# Nanobody mutations at the Epsin-1 ENTH interface

The target is the ENTH domain of Epsin-1, an endocytic adaptor from Schizosaccharomyces pombe. The site comprises a tryptophan-bearing loop and neighbouring helices.

Target sequence: NFSKGYTDTQIKVRNATTNDSWGPSGTAMAEIAELTYDQNEMLEVMDIIDRRLNDKGKNWRHVFKSLSLLEYCLHNGSENVVRWAKDNIYIITTLREFVYVDDNGHDQGQNVRTKAKEITSLLEDEHALKEAR

Starting nanobody: QVQLQESGGGLVQAGGSLRLSCTTSGRSLKGYAVSWFRQAPGEEREFVGAIDVIMGTTYYADSVKGRFTISRDNAKNTFYLQMNSLKTEDTAVYYCAANDDPSLYLEEEKYQYWGQGTQVTVSS

Structure prediction before any mutation:
Amino acid sequence: NFSKGYTDTQIKVRNATTNDSWGPSGTAMAEIAELTYDQNEMLEVMDIIDRRLNDKGKNWRHVFKSLSLLEYCLHNGSENVVRWAKDNIYIITTLREFVYVDDNGHDQGQNVRTKAKEITSLLEDEHALKEAR
Amino acid sequence: QVQLQESGGGLVQAGGSLRLSCTTSGRSLKGYAVSWFRQAPGEEREFVGAIDVIMGTTYYADSVKGRFTISRDNAKNTFYLQMNSLKTEDTAVYYCAANDDPSLYLEEEKYQYWGQGTQVTVSS
């Protein structure tokens, strides 16, 4: 890992959370979820997710796709993802207030807010989370 | 794995409407495109439309744009094809299918899961 570049794992996460109009592929998310079972790889995954959850405005797709990938990993990845999400839940709960309306008048922030609410509810209900896994 | 089952096909007069359902079961289709294809007798199967399951974005073939709408039921794993202003040219067996890469929604050979199809017949 170079101080100026992204690792292969970080690149995979970036490619799954782009501003492209289509969502991350099921294959890409499954690969990333599998990487979370290695502690070092999991930290690299969470580093990019964390960074992209902090994007704003027109980069709402970075935020929405990162929430979607996080949700996928909460169901299909390592228990350490669950621990990370609980330890960092404030990032997710803040996104329940995310605001962005695009040039066509569509409230794209609603997508982010809804996903954030779903993930928060999942993390706060240990029984539901255990059953989902 | 994923099972897809279409329903709602039938006979309808030109100008009428019909709604097809695609009920999915098995693993989650997040990260998939769920799409409708159709095949008339003696013709190649053709793309009708797709929905990106995560993003909710829909895409349509030019021949049906403005007349057909794809939607989903958030509470259930069911996708719908609402067909309005039907023409005799819309007569076909309609298939729903799922592809684990939404960016490749037009590539029929990339669809891993297919329903068995439902017949739609539009009479003049």
């Amino acid at each position: 890992n170079f101080s100026k570049g992204y690792t292969d794992t970080q690149i995979k996460v970036r490619n799954a959370t782009t501003n492209d109009s289509w969502g991350p592929s099921g294959t890409a998310m499954a690969e990333i979820a599998e990487l979370t079972y290695d502690q070092n790889e999991m930290l690299e995954v969470m580093d990019i997710i964390d960074r992209r959850l902090n994007d704003k405005g027109k980069n709402w797709r970075h935020v929405f796709k990162s929430l979607s990938l996080l949700e996928y990993c909460l169901h299909n990845g390592s228990e350490n993802v669950v621990r990370w999400a609980k330890d960092n839940i404030y990032i997710i709960t803040t996104l329940r207030e995310f605001v962005y309306v695009d040039d066509n008048g569509h409230d794209q922030g609603q997508n982010v807010r809804t996903k954030a609410k779903e993930i928060t509810s999942l993390l706060e209900d240990e029984h539901a989370l255990k059953e989902a896994r | 794995q994923v099972q897809l089952q279409e329903s709602g096909g039938g006979l309808v007069q030109a100008g009428g409407s019909l709604r097809l359902s695609c009920t999915t079961s098995g693993r989650s289709l997040k990260g998939y495109a769920v799409s409708w294809f159709r095949q008339a007798p003696g013709e190649e199967r053709e793309f009708v439309g797709a929905i990106d399951v995560i993003m909710g974005t829909t895409y349509y073939a030019d021949s049906v744009k403005g007349r057909f709408t794809i939607s989903r039921d958030n509470a259930k794993n069911t996708f719908y094809l609402q067909m309005n202003s039907l023409k005799t040219e819309d007569t076909a067996v309609y298939y729903c299918a799922a592809n684990d890469d939404p960016s490749l929604y037009l590539e029929e050979e990339k669809y891993q899961y297919w329903g068995q199809g439902t017949q739609v017949t539009v009479s003049s």

All structures and binding outcomes here are predictions, with no measured affinities behind them. Each round mutates the incumbent, the best design so far. Numbering is sequential along each chain, and residues belong to the nanobody unless assigned to the target.

## CDR2 and CDR3 along the target loop

Round 1 makes Ile54→Leu in CDR2, where isoleucine touches target Pro24, Met29 and Phe64. Predicted binding is essentially unchanged, and the incumbent stays. Leucine meets target Pro24 and Ser68, while Tyr59 replaces Met55 against target Trp22, so gains may offset losses.

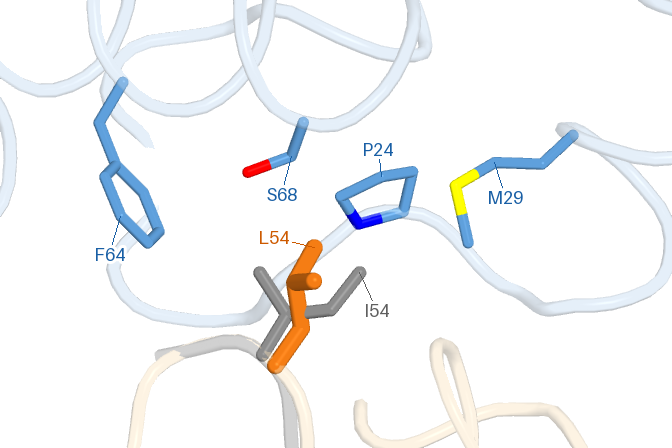
Ile54→Leu, old side chain gray and new orange, with target Pro24, Met29, Phe64 and Ser68 in blue. Only one of the repeated predictions is pictured each time, with dashes for its possible hydrogen bonds; the text counts only contacts that most of the models share.

Round 2 combines Asp52→Ser, Ile54→Arg and Pro102→His. Asp52 hydrogen-bonds to the backbone of target Gly23, Ile54 occupies its hydrophobic patch, and Pro102 rests on target Ser25. Predicted binding is far weaker. No reliable pose emerges, and the three effects cannot be separated.

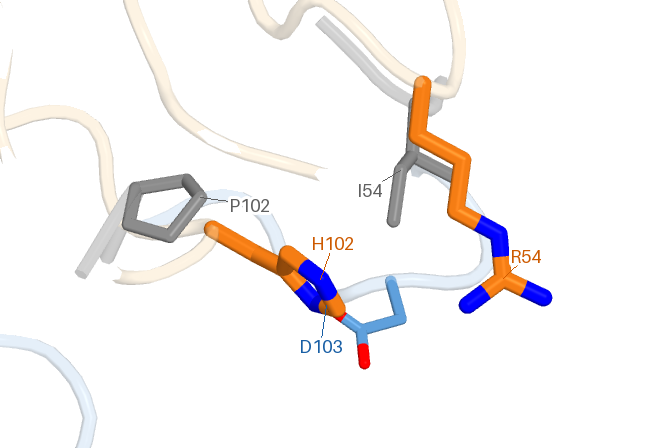
Ile54→Arg and Pro102→His near target Asp103, with the old binder overlaid on the new pose.

Round 3 tries Ile54→Tyr, Pro102→Thr and Ser103→Phe, whose original residues touch the target's hydrophobic patch, Ser25 and Trp22, respectively. The variant is predicted to bind far worse. Its placement is uncertain; the added aromatic rings may crowd the site.

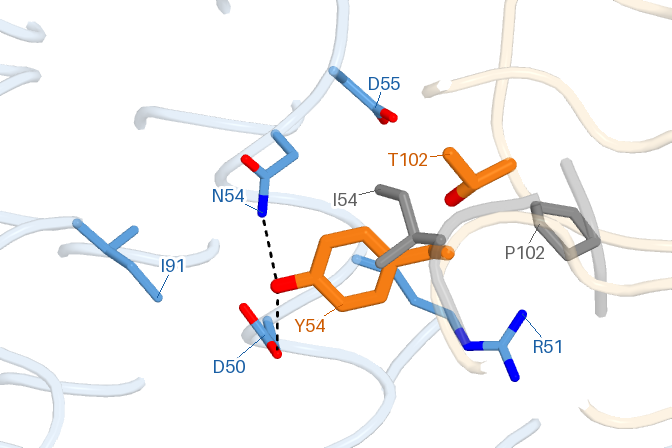
Ile54→Tyr and Pro102→Thr near target Asp50, Arg51, Asn54, Asp55 and Ile91, with the old binder overlaid on the new pose.

Round 4 repeats Ile54→Leu at the patch, adding Val34→Leu and Leu104→Ser at positions without stable target contacts. Predicted binding stays about level, so none is kept. Leu54 again meets target Pro24 and Ser68, and Met55 loses target Trp60 and Arg61, apparently at little net cost.

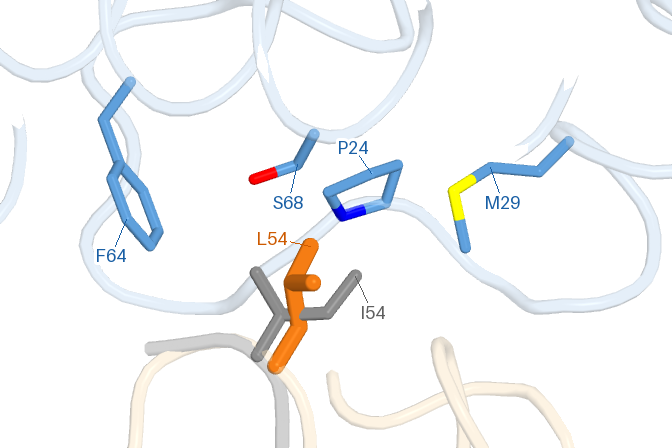
Ile54→Leu with target Pro24, Met29, Phe64 and Ser68.

Round 5 makes Asp100→Trp in CDR3. The aspartate hydrogen-bonds to target Thr27 and, backbone to backbone, to target Gly26. Predicted binding is much weaker. The complex has no well-defined arrangement, suggesting that a bulky indole cannot replace a small acceptor at this helix start.

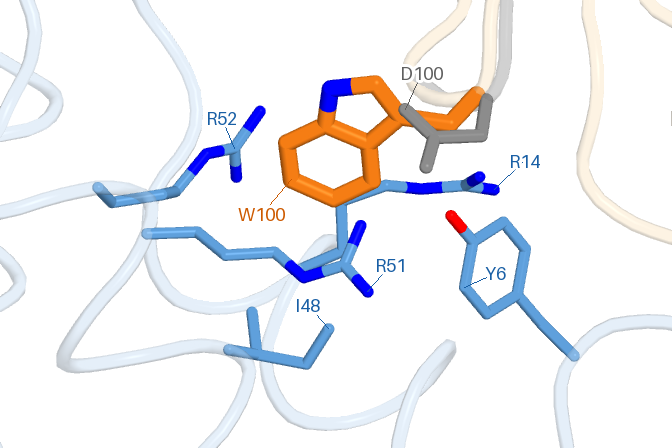
Asp100→Trp near target Tyr6, Arg14, Ile48, Arg51 and Arg52, with the old binder overlaid on the new pose.

Round 6 tests Asp52→Asn at the hydrogen bond to target Gly23. This design is predicted to bind far worse. No dependable pose remains. Because asparagine is nearly the same size, the position probably needs the carboxylate, a strong acceptor for a backbone NH.

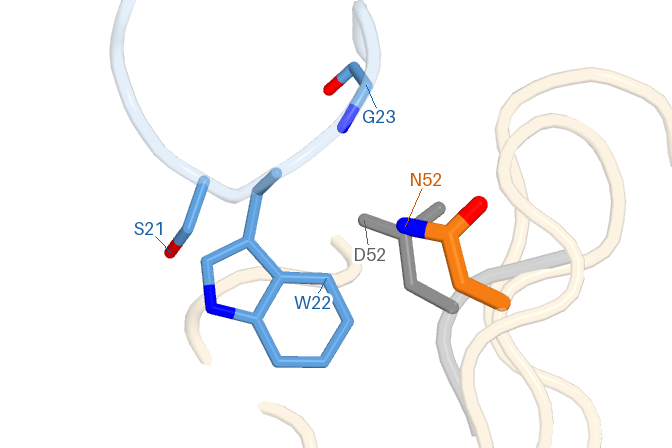
Asp52→Asn with target Ser21, Trp22 and Gly23.

## The periphery and the surroundings of target Trp22

Round 7 introduces Glu108→Ile at a CDR3 position with no persistent target contact. Predicted binding is slightly stronger, and the variant becomes the incumbent. Isoleucine forms no lasting contact either, so the interface offers no explanation.

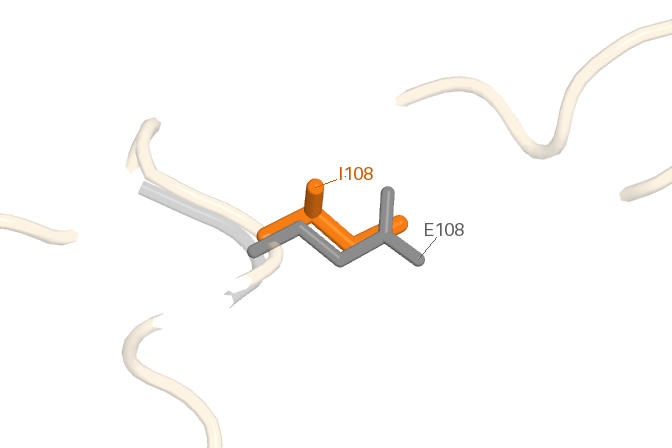
Glu108→Ile, with no target residue near enough to draw.

Round 8 combines Lys30→Met, Ser103→Arg and Tyr105→Arg. Lys30 in CDR1 forms a salt bridge with target Glu71 but lies near target Lys115; Ser103 touches target Trp22, and Tyr105 has no stable partner. The design is predicted to bind slightly better, and all three carry forward. Met30 lies against target Met29. Arg105 and Thr57 meet target Trp22, which Arg103 only grazes, and Thr57 bonds to the backbone of target Ser21. Pro102 leaves target Ser25. Fuller coverage of the tryptophan and less charge repulsion may outweigh the lost salt bridge.

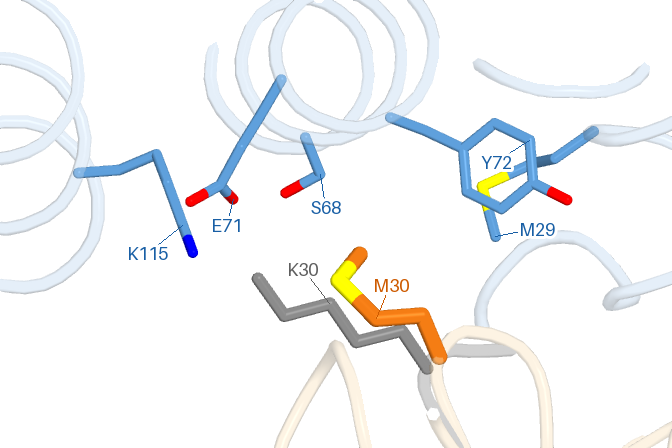
Lys30→Met with target Met29, Ser68, Glu71, Tyr72 and Lys115.

Round 9 makes Met30→Ala, Ile54→Leu and Arg105→Tyr. Met30 and Ile54 share target Met29, Ile54 also touches target Pro24, and Arg105 lies on target Trp22. Predicted binding is weaker. Ala30 hardly reaches the target, Leu54 trades target Met29 for Ser68, and Tyr105 retains target Trp22, although Asp52 and Met55 lose it. Thinner hydrophobic packing may be responsible.

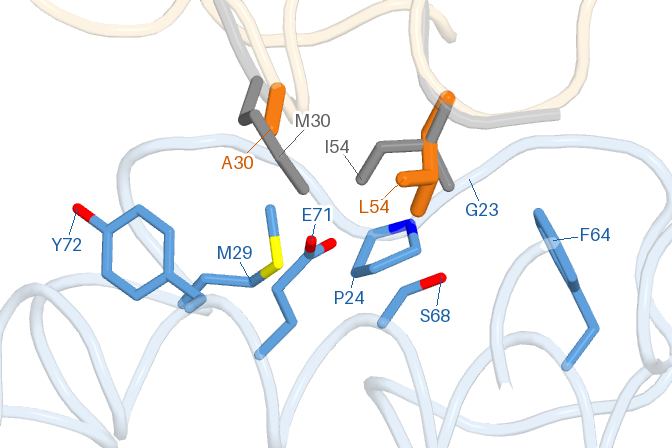
Ile54→Leu and Met30→Ala with target residues including Pro24, Met29, Phe64 and Ser68.

Round 10 tests Val34→Ile in CDR1, where valine does not engage the target. Predicted binding is comparable, and the incumbent stands. Isoleucine also stays clear, while Asp100 gains a hydrogen bond to the backbone of target Thr27 without evident benefit.

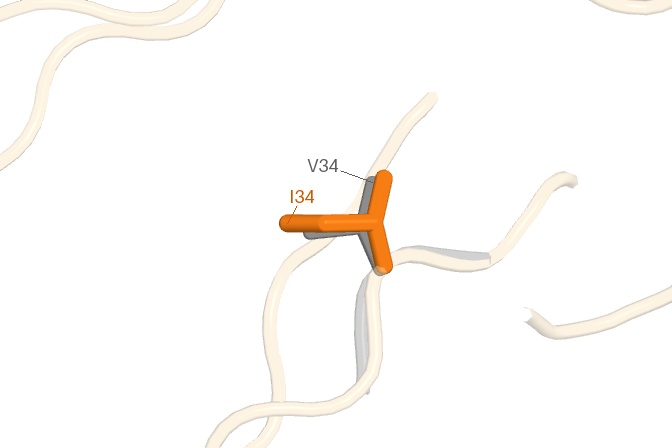
Val34→Ile, with no target residue near enough to draw.

Round 11 combines Gly31→Ile, Tyr59→Leu and Arg105→Tyr. Gly31 shares a backbone hydrogen bond with target Gly26, and the others touch target Trp22. Predicted binding is probably weaker. Leu59 and Tyr105 still meet the tryptophan, but Ile31 loses the backbone bond and Ile54 leaves target Pro24. Glycine may permit a closer approach than a branched side chain.

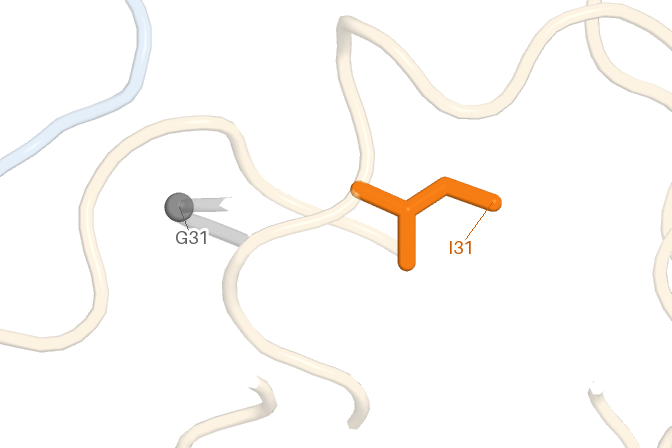
Gly31→Ile, with the old binder overlaid on the new pose and no target residue in range.

Round 12 makes Thr57→Gln, Asp101→Ser and Arg103→Thr. Thr57 engages target Ser21 and Trp22, Asp101 rests on target Ser25, and Arg103 brushes the tryptophan. The variant is predicted to bind far worse. Gln57 keeps the hydrogen bond, but Ser101 scarcely reaches target Ser25. Although Thr103 contacts target Trp22, positions 52, 57, 59 and 102 all lose it, a plausible cause of the decline.

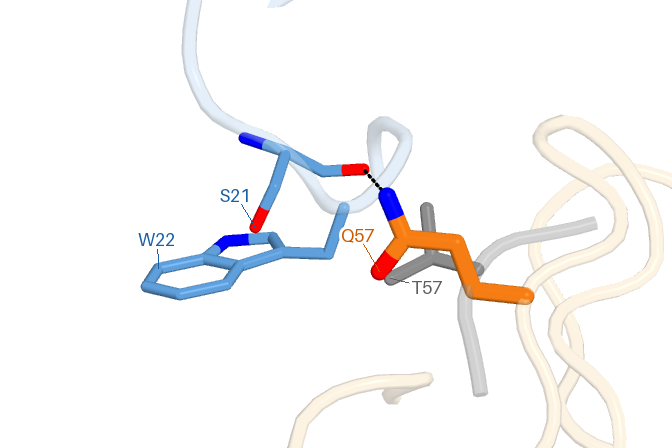
Thr57→Gln with target Ser21 and Trp22.

## CDR1 and neighbouring loop positions

Round 13 introduces Tyr32→Phe, Val34→Ile and Asn99→Ile, all at positions lacking stable target contacts. Predicted binding is stronger, making this the incumbent. The new residues also lack such contacts, but Asp100 exchanges its backbone-to-backbone bond for side-chain bonds to the backbone of target Gly26 and Thr27. The mutations may reposition the loop so that the carboxylate caps the helix. Val34→Ile alone is neutral in round 10, which points to the other two or the combination.

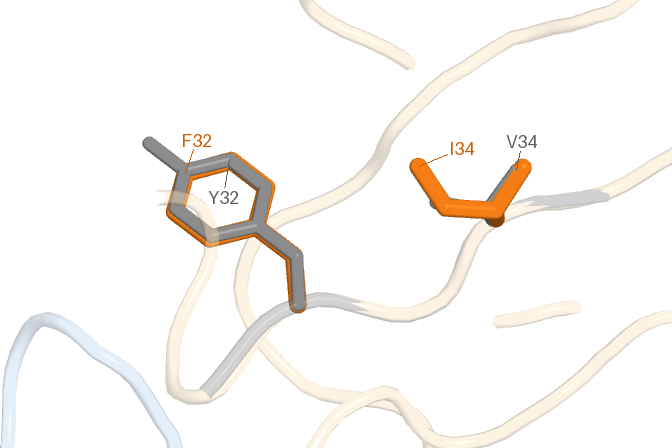
Tyr32→Phe and Val34→Ile, with no target residue near enough to draw.

Round 14 tries Met30→Ile, Thr57→Ser and Arg105→Tyr. Met30 now rests on target Tyr72, Thr57 engages target Ser21 and Trp22, and Arg105 touches the tryptophan. Predicted binding is slightly weaker. Ile30 meets target Met29 and Tyr105 keeps the tryptophan, but Ser57 only skims target Ser21, and Arg103 loses the hydrogen bonds it makes in the incumbent to the backbone of target Trp22 and Gly23. These polar losses may account for the difference.

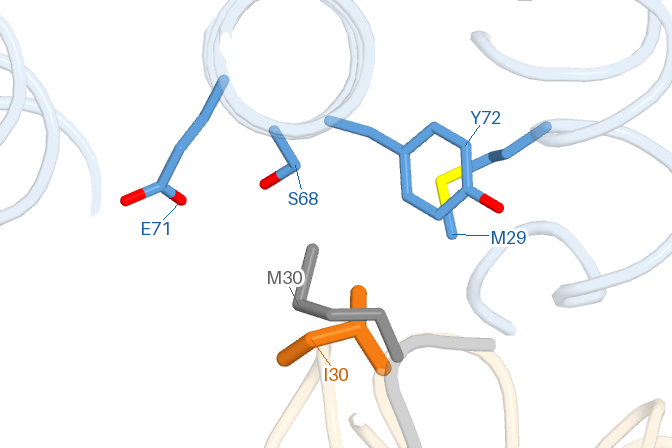
Met30→Ile with target Met29, Ser68, Glu71 and Tyr72.

## The pocket between loop and helix

Round 15 combines Ile54→Leu, Met55→Leu and Arg105→Tyr. Met55 sits among target Trp22, Gly23, Trp60, Arg61, Phe64 and Lys65; Ile54 touches target Pro24 and Met29, and Arg105 the tryptophan. Predicted binding is far weaker. Leu54 and Tyr105 retain those partners, but Leu55 misses target Trp60 and Arg61, Thr57 loses its hydrogen bond, and Arg103 loses a salt bridge to target Asp20. Branched leucine may lack methionine's reach.

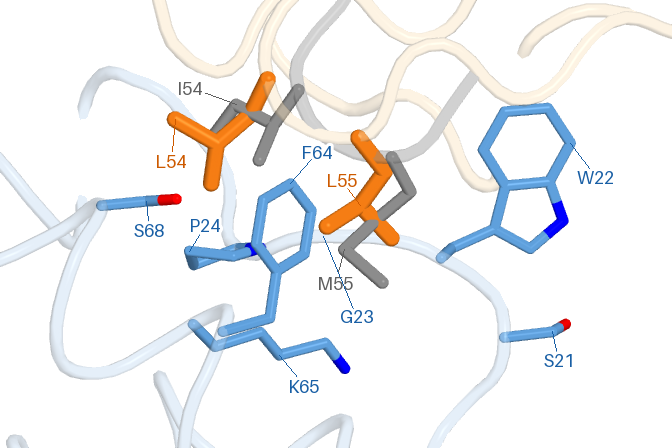
Met55→Leu and Ile54→Leu with target residues including Trp22, Pro24, Phe64 and Lys65.

Round 16 alters the same contacts through Ile54→Trp, Met55→Tyr and Arg105→Lys. The design is predicted to bind much worse. It adopts no trustworthy pose, perhaps because adjacent aromatic rings overfill the space between loop and helix.

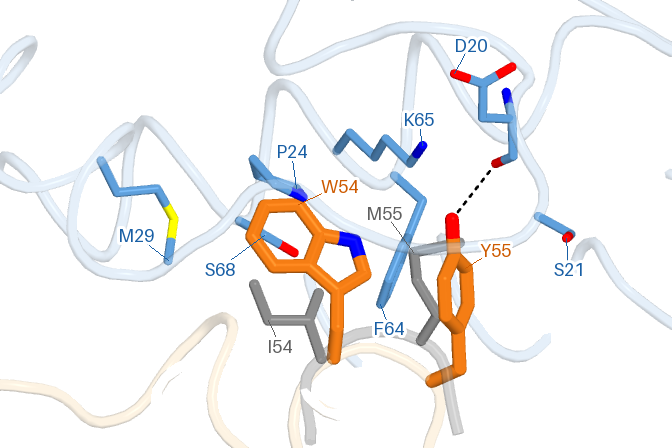
Met55→Tyr and Ile54→Trp with target residues including Pro24, Met29, Phe64 and Lys65.

Round 17 makes Met55→Leu, Asp100→Glu and Arg103→Ser. Met55 fills the pocket, Asp100 bonds to target Gly26 and Thr27, and Arg103 engages target Asp20, Trp22 and Gly23. Predicted binding is far weaker. Leu55 loses target Arg61, Glu100 hydrogen-bonds only through its backbone, and Ser103 disengages. The lost polar bonds probably contribute, though no mutation is isolated.

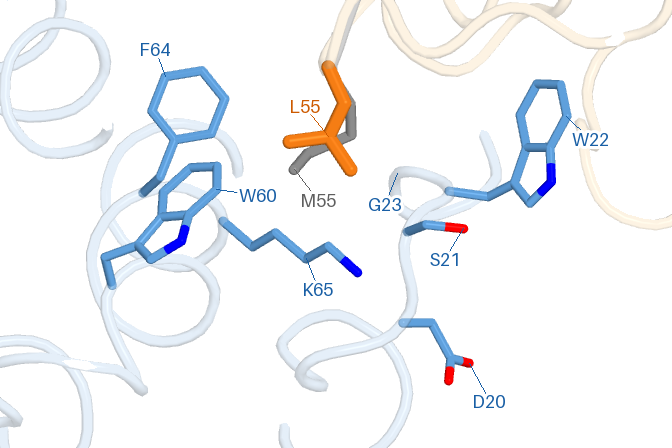
Met55→Leu with target residues including Trp22, Trp60, Phe64 and Lys65.

## The whole interface

The round 13 design is best overall and is predicted to bind far better than the start. It carries Lys30→Met, Tyr32→Phe, Val34→Ile, Asn99→Ile, Ser103→Arg, Tyr105→Arg and Glu108→Ile.

Final sequence: QVQLQESGGGLVQAGGSLRLSCTTSGRSLMGFAISWFRQAPGEEREFVGAIDVIMGTTYYADSVKGRFTISRDNAKNTFYLQMNSLKTEDTAVYYCAAIDDPRLRLEIEKYQYWGQGTQVTVSS

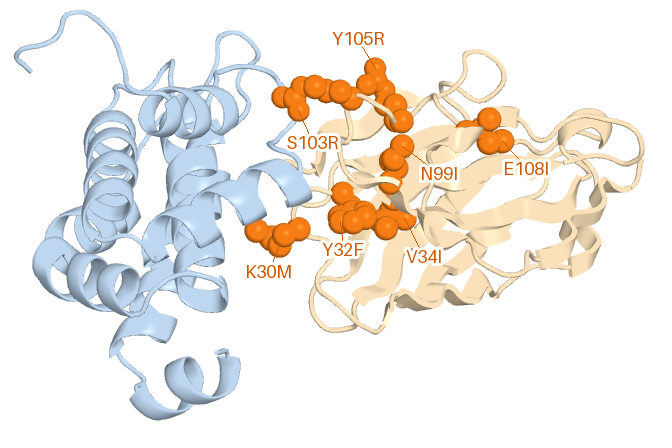
The final complex, with the target pale blue, the nanobody pale orange and mutated side chains as orange spheres.

The predictions favor a binder that hydrogen-bonds to the target backbone while surrounding target Trp22. Aspartate suits position 52, facing target Gly23, and position 100, facing target Gly26 and Thr27; single mutations support both. Thr57 and Arg103 add bonds to the loop and join Tyr59, Pro102 and Arg105 around the tryptophan. Position 54 favors a medium aliphatic side chain, either isoleucine or leucine.

Evidence from combined mutations is less direct, but favors flexible methionine at 55 and 30, glycine at 31, and hydrophobic residues just outside the interface at 32 and 99. The predictions disfavor neutralizing Asp52, adding bulk at 100, and combinations that place aromatic or charged residues at 54, replace Met55 or uncover target Trp22.